Fitting a minibinder to a phage tail protein

A lysine stood out from a largely hydrophobic stretch of beta strands on the target, a phage tail protein from Hyphomicrobiales. A 64-residue minibinder lay across those strands with two helices. All structures and outcomes here were computed rather than measured, so every statement about binding is a prediction.

Target sequence: MMRDLASNIAVRPVIVPAANADLGSTPLVGTVIDGLGFNSLVYAIVLGTLSDADASYTVAIEESDAAGTGFTAVDDKYLTGTEAVAGFDFTDDGETRKLGYRGSKRYTRLTITPTGADSGNSPIAAIAILGNPAVAPVT

Starting binder: DSYDMSLEERADVAIEIGKRLQKEPNVTIEIPAGPNNEQFAKELEEVMKELLGEDKSATIKLVS

Folding the sequences together gives this model.
């Protein structure tokens, strides 16, 4: 029997784990995710040891019709969870975050923006999981 | 009946792997069998190989 892949599921790398020493206020900009063919997307974020006690981090999802330009903030009504809940600082090391996207743009990206990460490490990893939670017809 | 994990449950699997990898270099996690879950496992393992390099591994077993 020919194997049919369930084409409604994809996983994508977003932020590669690294020490990210001395970020200051430099954003970690995740890999652009092409949502073509999928109606649902969740970003999953894992925090390592955040070693700068002065740092805080804001998580945002941006969207665009184009892969390389035009990224703007996603209106909160198109997010599952809230960006405020996804924020973190050094007291949250080892924690995780989930942030879903229900908007209509083809491309999205996750951006984590530090403030005050002037010393120490910001080890952060992220992936995207795409799907189509469609209702299958009854046969 | 096939069992399909929700997108949220799939995110929880990925998160659990990430949390365990902070404590140990090689992680095995079990998820329910099913064709959609098999595809998810293949996709996630591929991404984990890309992200983890040679020092860590994640293996996803399908169980019925």
């Amino acid at each position: 029997m020919m194997r049919d892949l369930a084409s409604n599921i994809a996983v994508r790398p977003v932020i590669v784990p690294a020490a990210n020493a001395d970020l200051g206020s430099t954003p970690l900009v995740g890999t652009v995710i092409d949502g073509l063919g999928f109606n649902s997307l969740v970003y999953a974020i894992v925090l390592g040891t955040l070693s700068d006690a002065d740092a805080s981090y804001t998580v945002a999802i941006e969207e665009s019709d184009a892969a390389g330009t035009g990224f703007t903030a996603v209106d909160d009504k198109y997010l599952t969870g809230t960006e405020a809940v996804a924020g973190f600082d050094f007291t949250d090391d080892g924690e995780t975050r989930k942030l879903g996207y229900r908007g209509s743009k083809r491309y999205t990206r996750l951006t984590i923006t530090p403030t005050g990460a002037d010393s120490g490490n910001s080890p952060i990893a992220a992936i995207a999981i795409l799907g189509n939670p469609a209702v299958a017809p009854v046969t | 009946d096939s069992y399909d994990m929700s997108l949220e449950e799939r995110a929880d699997v990925a998160i659990e792997i990430g949390k365990r990898l902070q404590k140990e270099p090689n992680v095995t996690i079990e998820i329910p069998a099913g064709p959609n879950n098999e595809q998810f496992a293949k996709e996630l393992e591929e991404v984990m190989k890309e992200l983890l390099g040679e020092d860590k591994s994640a293996t996803i077993k399908l169980v019925s």

That lysine, target Lys98, formed salt bridges with Glu8 and Asp12 on the binder's first helix, while binder Leu7 rested on target Val42, Ile129 and their neighbors. The second helix followed the target from Ile9 to Pro17. Each design applied one or more swaps to the template, the best binder so far, and was compared with it.

The p.Ala11Trp, p.Ile15His and p.Leu44Val variant was predicted to perform far worse than the template. In the binder's first helix, Ala11 had touched target Lys98, and Ile15 had met target Ala44, Thr96 and Lys98. Leu44, in the second helix, had touched target Val11. The variant could not be placed reliably. Crowding by tryptophan was plausible, but no swap could be blamed alone.

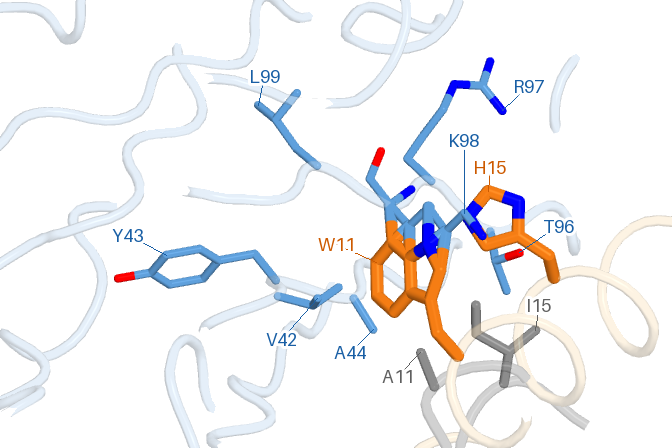
The p.Ala11Trp and p.Ile15His swaps near target Ala44, Thr96 and Lys98, with old side chains gray, new ones orange and target residues blue. These views use one predicted model apiece and draw its polar contacts as dashes; some don't hold up in repeat predictions, and the text doesn't count them.

With p.Lys42Ile, predicted affinity was neither raised nor lowered. Neither side chain at this second-helix position kept a steady hold on the target, so the added hydrophobic surface apparently had no partner. Binder Glu43 lost its contact with target Ala10 and its hydrogen bond to the Val11 backbone, at no evident cost.

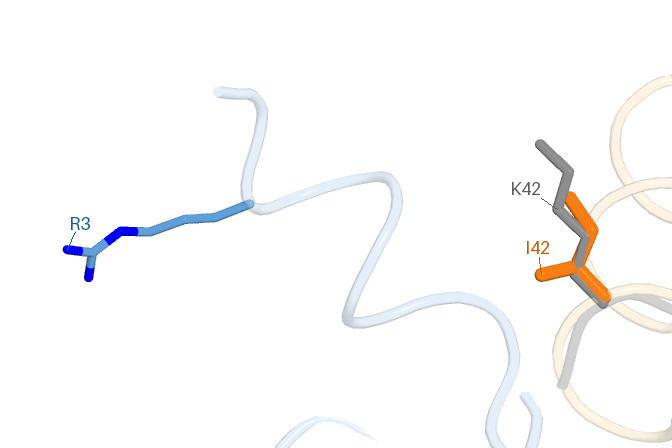
The p.Lys42Ile swap, shown with target Arg3.

The p.Leu51Gln variant looked like a far worse binder in the model. Leu51, late in the second helix, had covered target Pro13, Val16 and Pro17. The pose shifted, and glutamine instead hydrogen-bonded to target Ser40 and the Ile129 backbone, while binder Arg10 and Phe40 lost touch with Ile129. A polar amide probably suited the proline-rich patch poorly, and its new bonds did not compensate.

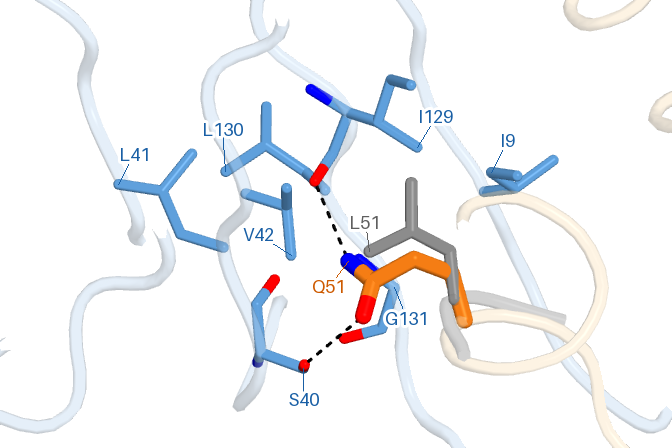
The p.Leu51Gln swap near target Ser40, Ile129 and Gly131, with the old binder laid onto the new pose.

When p.Ala11Gln, p.Ile15Asn and p.Gly18Leu were applied, predicted binding went down sharply. All three lay in the first helix, where Ala11 and Ile15 had flanked target Lys98 and Gly18 had grazed target Val46. No dependable pose emerged. Either added bulk or lost hydrophobic contact could have been responsible.

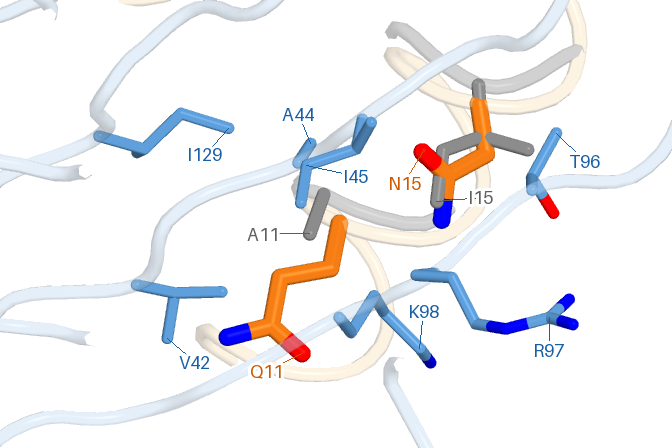
The p.Ile15Asn and p.Ala11Gln swaps near target Ala44, Thr96 and Lys98, with the variant laid onto the earlier design's pose.

The p.Phe40Tyr swap gave predicted parity. Both rings, projecting from the second helix, sat against target Ile9, Val11 and Ile129, although binder Glu43 lost its hydrogen bond to the Val11 backbone. The ring seemed to supply the useful contact, with the hydroxyl merely tolerated.

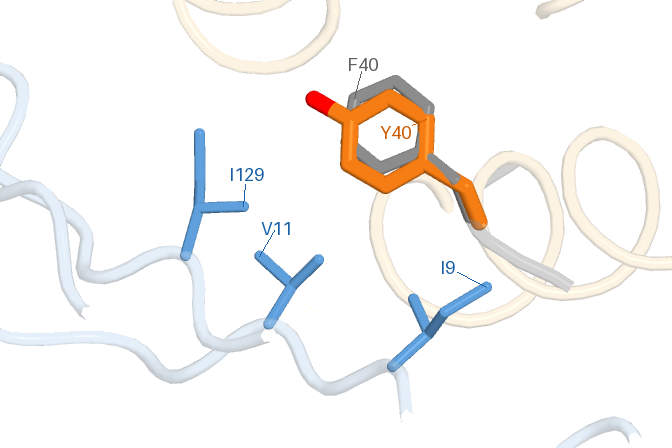
The p.Phe40Tyr swap beside target Ile9, Val11 and Ile129.

The p.Glu43Phe variant performed on par with the template in the prediction. Glu43, in the second helix, had touched target Ala10 and Val11 and formed a salt bridge with target Arg12. Phenylalanine lay against target Ala44, Thr96 and Lys98 in a different pose, so the tie said little about the salt bridge's worth.

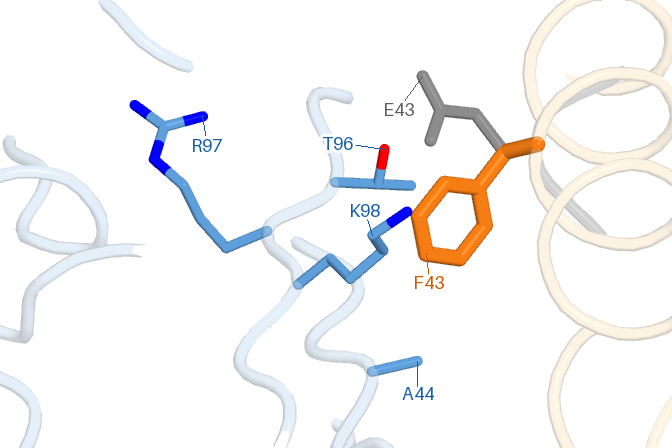
The p.Glu43Phe swap near target Ala44, Thr96 and Lys98, with the old binder laid onto the new pose.

With p.Ile15Leu, predicted affinity was raised. Leucine kept the first helix's contacts with target Ala44, Thr96 and Lys98 and also reached target Ile45. It branches farther from the backbone than isoleucine and is more at home in a helix, either of which may have improved the fit. This design became the template.

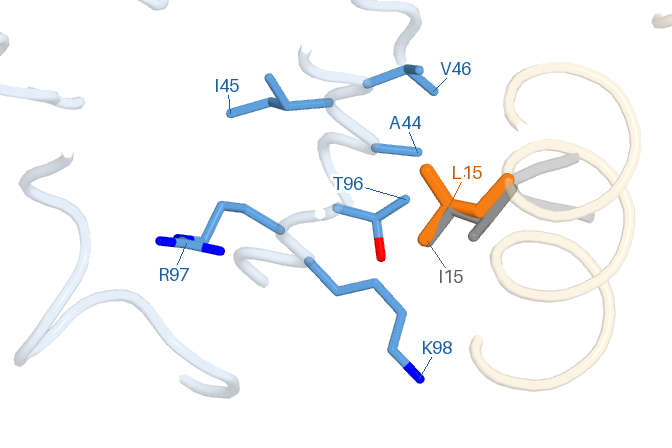
The p.Ile15Leu swap against target Ala44, Ile45, Thr96 and Lys98.

The p.Arg10Asn, p.Gly18Gln and p.Phe40Asp variant looked like a much weaker binder in the model. In the first helix, Asn10 kept target Ile9 but lost Ile129, while Gln18 settled against target Val46. In the second, Asp40 hydrogen-bonded to target Ser7 and the Asn8 backbone but gave up Val11 and Ile129. Binder Glu43 also lost its salt bridge. Uncovering the target's hydrophobic residues probably hurt, though the swaps were not separated.

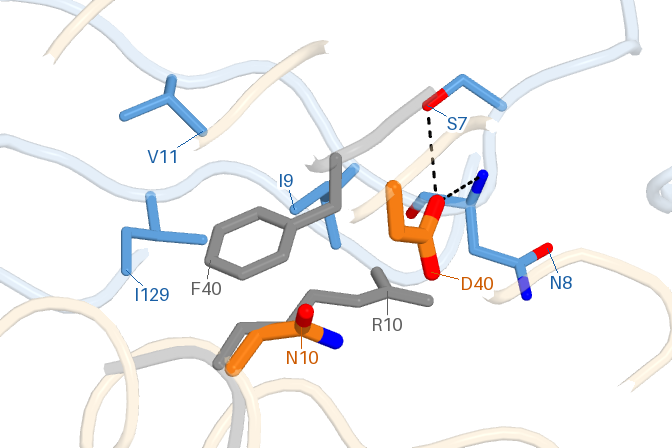
The p.Phe40Asp and p.Arg10Asn swaps near target Ser7, Asn8, Ile9, Val11 and Ile129.

When p.Asn36Ser, p.Glu38Arg and p.Leu52Tyr were applied, predicted binding went up. All lay in the second helix. Ser36 only brushed target Ser7 and Ile9, where asparagine had leaned on Ile9, and position 38 stayed clear of the target. Tyr52 reached target Pro17, which leucine had not, and binder Val47 gained target Ile127. Aromatic rings stack well on proline, but tyrosine's share of the gain was not isolated. All three swaps entered the template.

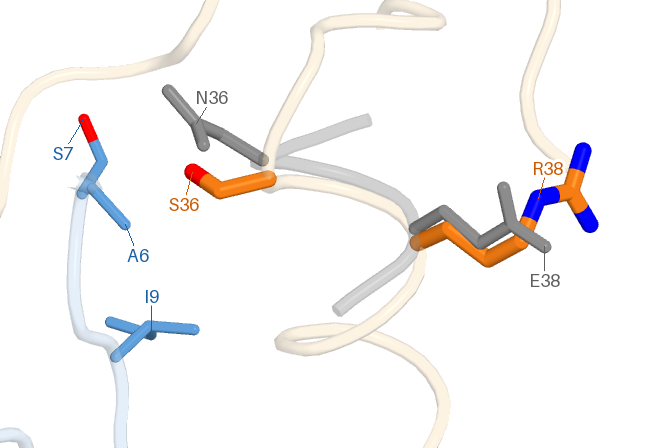
The p.Asn36Ser and p.Glu38Arg swaps, shown with target Ala6, Ser7 and Ile9.

The p.Tyr3Phe swap gave predicted parity. Tyrosine, in a loop near the binder's start, had skimmed target Val138 and Thr139, and phenylalanine made no lasting contact. So faint a touch was evidently dispensable.

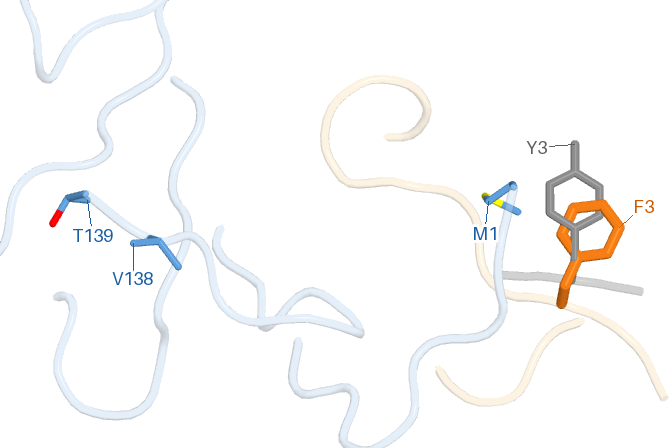
The p.Tyr3Phe swap near target Met1, Val138 and Thr139.

The p.Val47Met variant was predicted to perform worse than the template. Valine, in the second helix, had fitted among target Val11, Arg12, Pro13 and Ile127. Methionine kept all but Arg12. Binder Glu43 lost its salt bridge to that arginine and binder Arg10 lost target Ile129, despite new contacts with target Val42 and Val16. The longer side chain may have nudged the helices out of place.

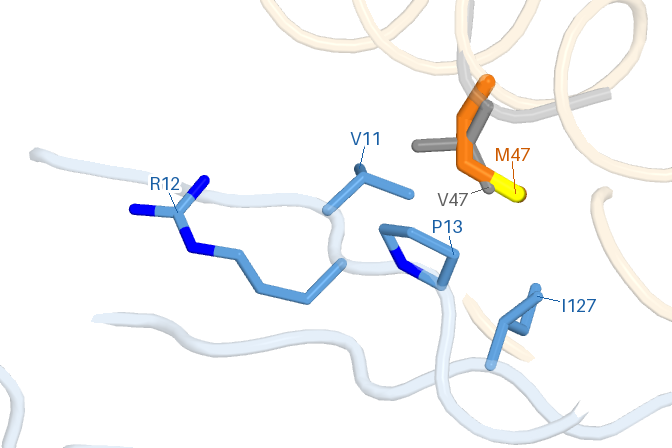
The p.Val47Met swap among target Val11, Arg12, Pro13 and Ile127.

With p.Leu7Trp, p.Gln39Thr and p.Val47Trp, predicted affinity was greatly lowered. Leu7 had seated the first helix on target Ser40 to Val42, Ile129 and Leu130. In the second, Gln39 had touched target Ile9, and Val47 had faced target Val11 to Pro13. The variant's placement was too uncertain to interpret. The tryptophans may have overfilled close-fitting sites, though neither was tested alone.

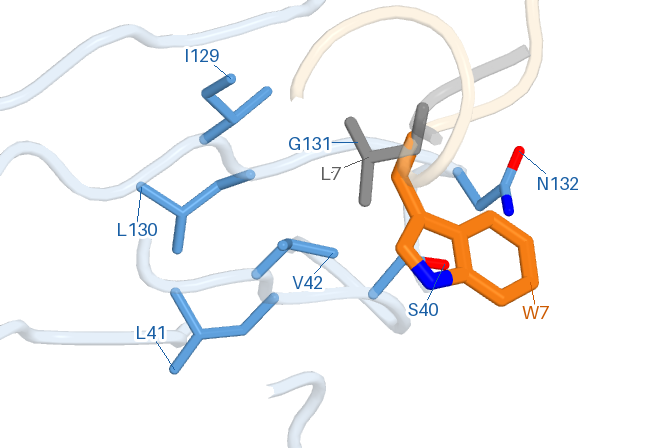
The p.Leu7Trp swap beside target Ser40, Val42, Ile129 and Leu130.

The p.Gln39Arg variant looked like neither a better nor a worse binder in the model. Arginine preserved this second-helix contact with target Ile9 and added a hydrogen bond to its backbone. Such a bond competes with water, which may explain the lack of benefit.

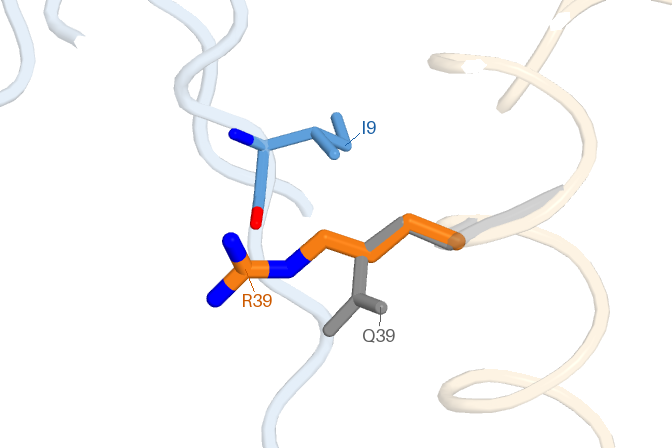
The p.Gln39Arg swap beside target Ile9.

When p.Arg10Met was applied, predicted binding went up. Both side chains reached from the first helix to target Ile9 and Ile129. Binder Leu7 gained target Gly131, while binder Leu44 let go of target Val11. Methionine offered a long, flexible chain without a charge, which probably suited the two isoleucines better. This design became the template.

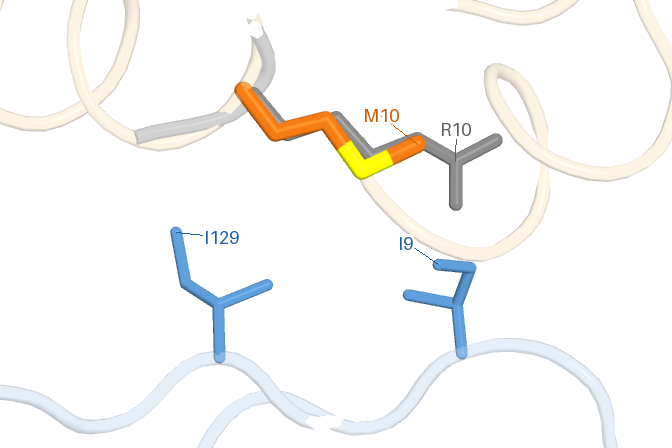
The p.Arg10Met swap against target Ile9 and Ile129.

The p.Leu15Lys, p.Ser36Asp and p.Glu50Arg swaps gave predicted parity. In the first helix, Lys15 kept target Ala44 and Thr96, trading Ile45 and Lys98 for Arg97, and binder Glu8 gained a backbone hydrogen bond with target Lys98. In the second, Asp36 pressed closer to target Ile9, while Arg50 only grazed Val16 and the Pro13 that glutamate had rested on. Lysine's carbon chain may have stood in for leucine, or opposing effects may have canceled.

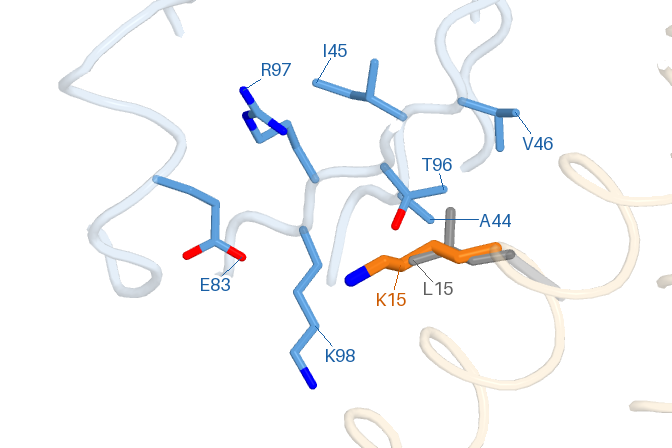
The p.Leu15Lys swap near target Ala44, Thr96, Arg97 and Lys98.

The p.Leu15Tyr variant was predicted to perform worse than the template. Tyrosine kept target Ile45 and Thr96 but left Ala44 and Lys98 for Val46 and Glu95, hydrogen-bonding to the latter's backbone. Binder Glu8 lost its salt bridge with target Lys98, and binder Lys19 and Leu51 lost target Thr96 and Pro13, respectively. The rigid ring seemed too bulky for this first-helix position.

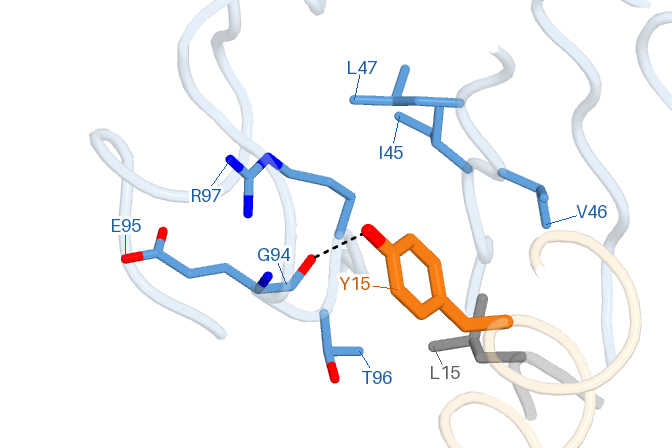
The p.Leu15Tyr swap near target Ile45, Val46, Glu95 and Thr96.

With p.Glu50Gln, predicted affinity was neither raised nor lowered. Glutamate, in the second helix, had rested on target Pro13, whereas glutamine just brushed Pro13 and Val16. Neither the charge nor the closer contact appeared to matter much.

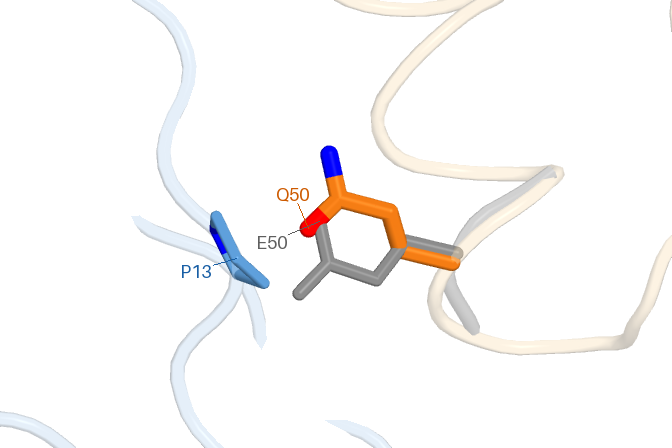
The p.Glu50Gln swap beside target Pro13.

The p.Gln22His variant looked no better and no worse in the model. Glutamine, late in the first helix, had hydrogen-bonded to the backbone of target Leu47 and Gly48. Histidine simply lay against Gly48, and binder Leu51 lost target Ile127. These edge hydrogen bonds seemed replaceable.

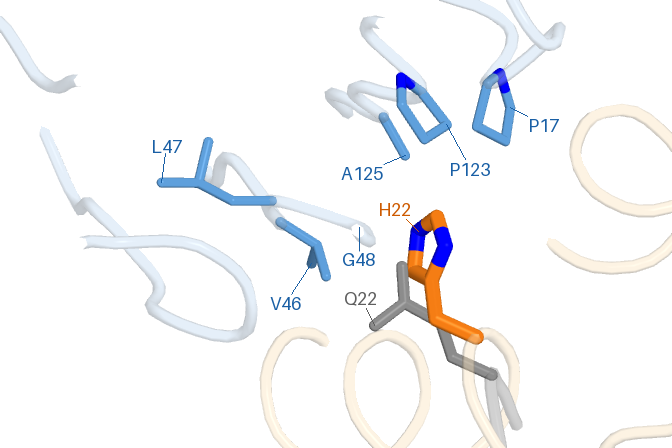
The p.Gln22His swap near target Leu47 and Gly48.

The best design overall carried p.Arg10Met, p.Ile15Leu, p.Asn36Ser, p.Glu38Arg and p.Leu52Tyr. It was predicted to bind far better than the starting binder, with a confidently modeled interface.

Final binder: DSYDMSLEEMADVALEIGKRLQKEPNVTIEIPAGPSNRQFAKELEEVMKELYGEDKSATIKLVS

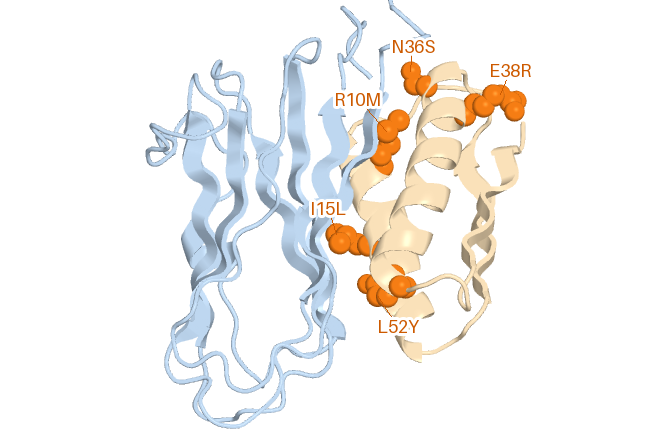
The final complex, with the target pale blue, the binder pale orange and the side chains that differ from the start as orange spheres.

The predictions favored closely fitted hydrophobic side chains across this target's strands. On the binder's first helix, that meant Met10 against target Ile9 and Ile129, and Leu15 against target Ala44, Ile45 and Thr96. Leu7 and the small Ala11 were replaced only within heavily penalized combinations. Glu8 and Asp12 remained paired with target Lys98, although neither was tested directly.

On the second helix, the predictions favored an aromatic ring at binder position 40 over target Ile9, Val11 and Ile129, a compact valine at 47, and leucine at 51 over the target's prolines. Tyr52 beside target Pro17 was supported only as part of a group. Binder positions 3, 22, 39, 42 and 50 tolerated the single swaps tried. The changes to avoid, by these predictions, were extra bulk at 15 or 47, a polar side chain at 51, and combinations that traded hydrophobic contact for hydrogen bonds.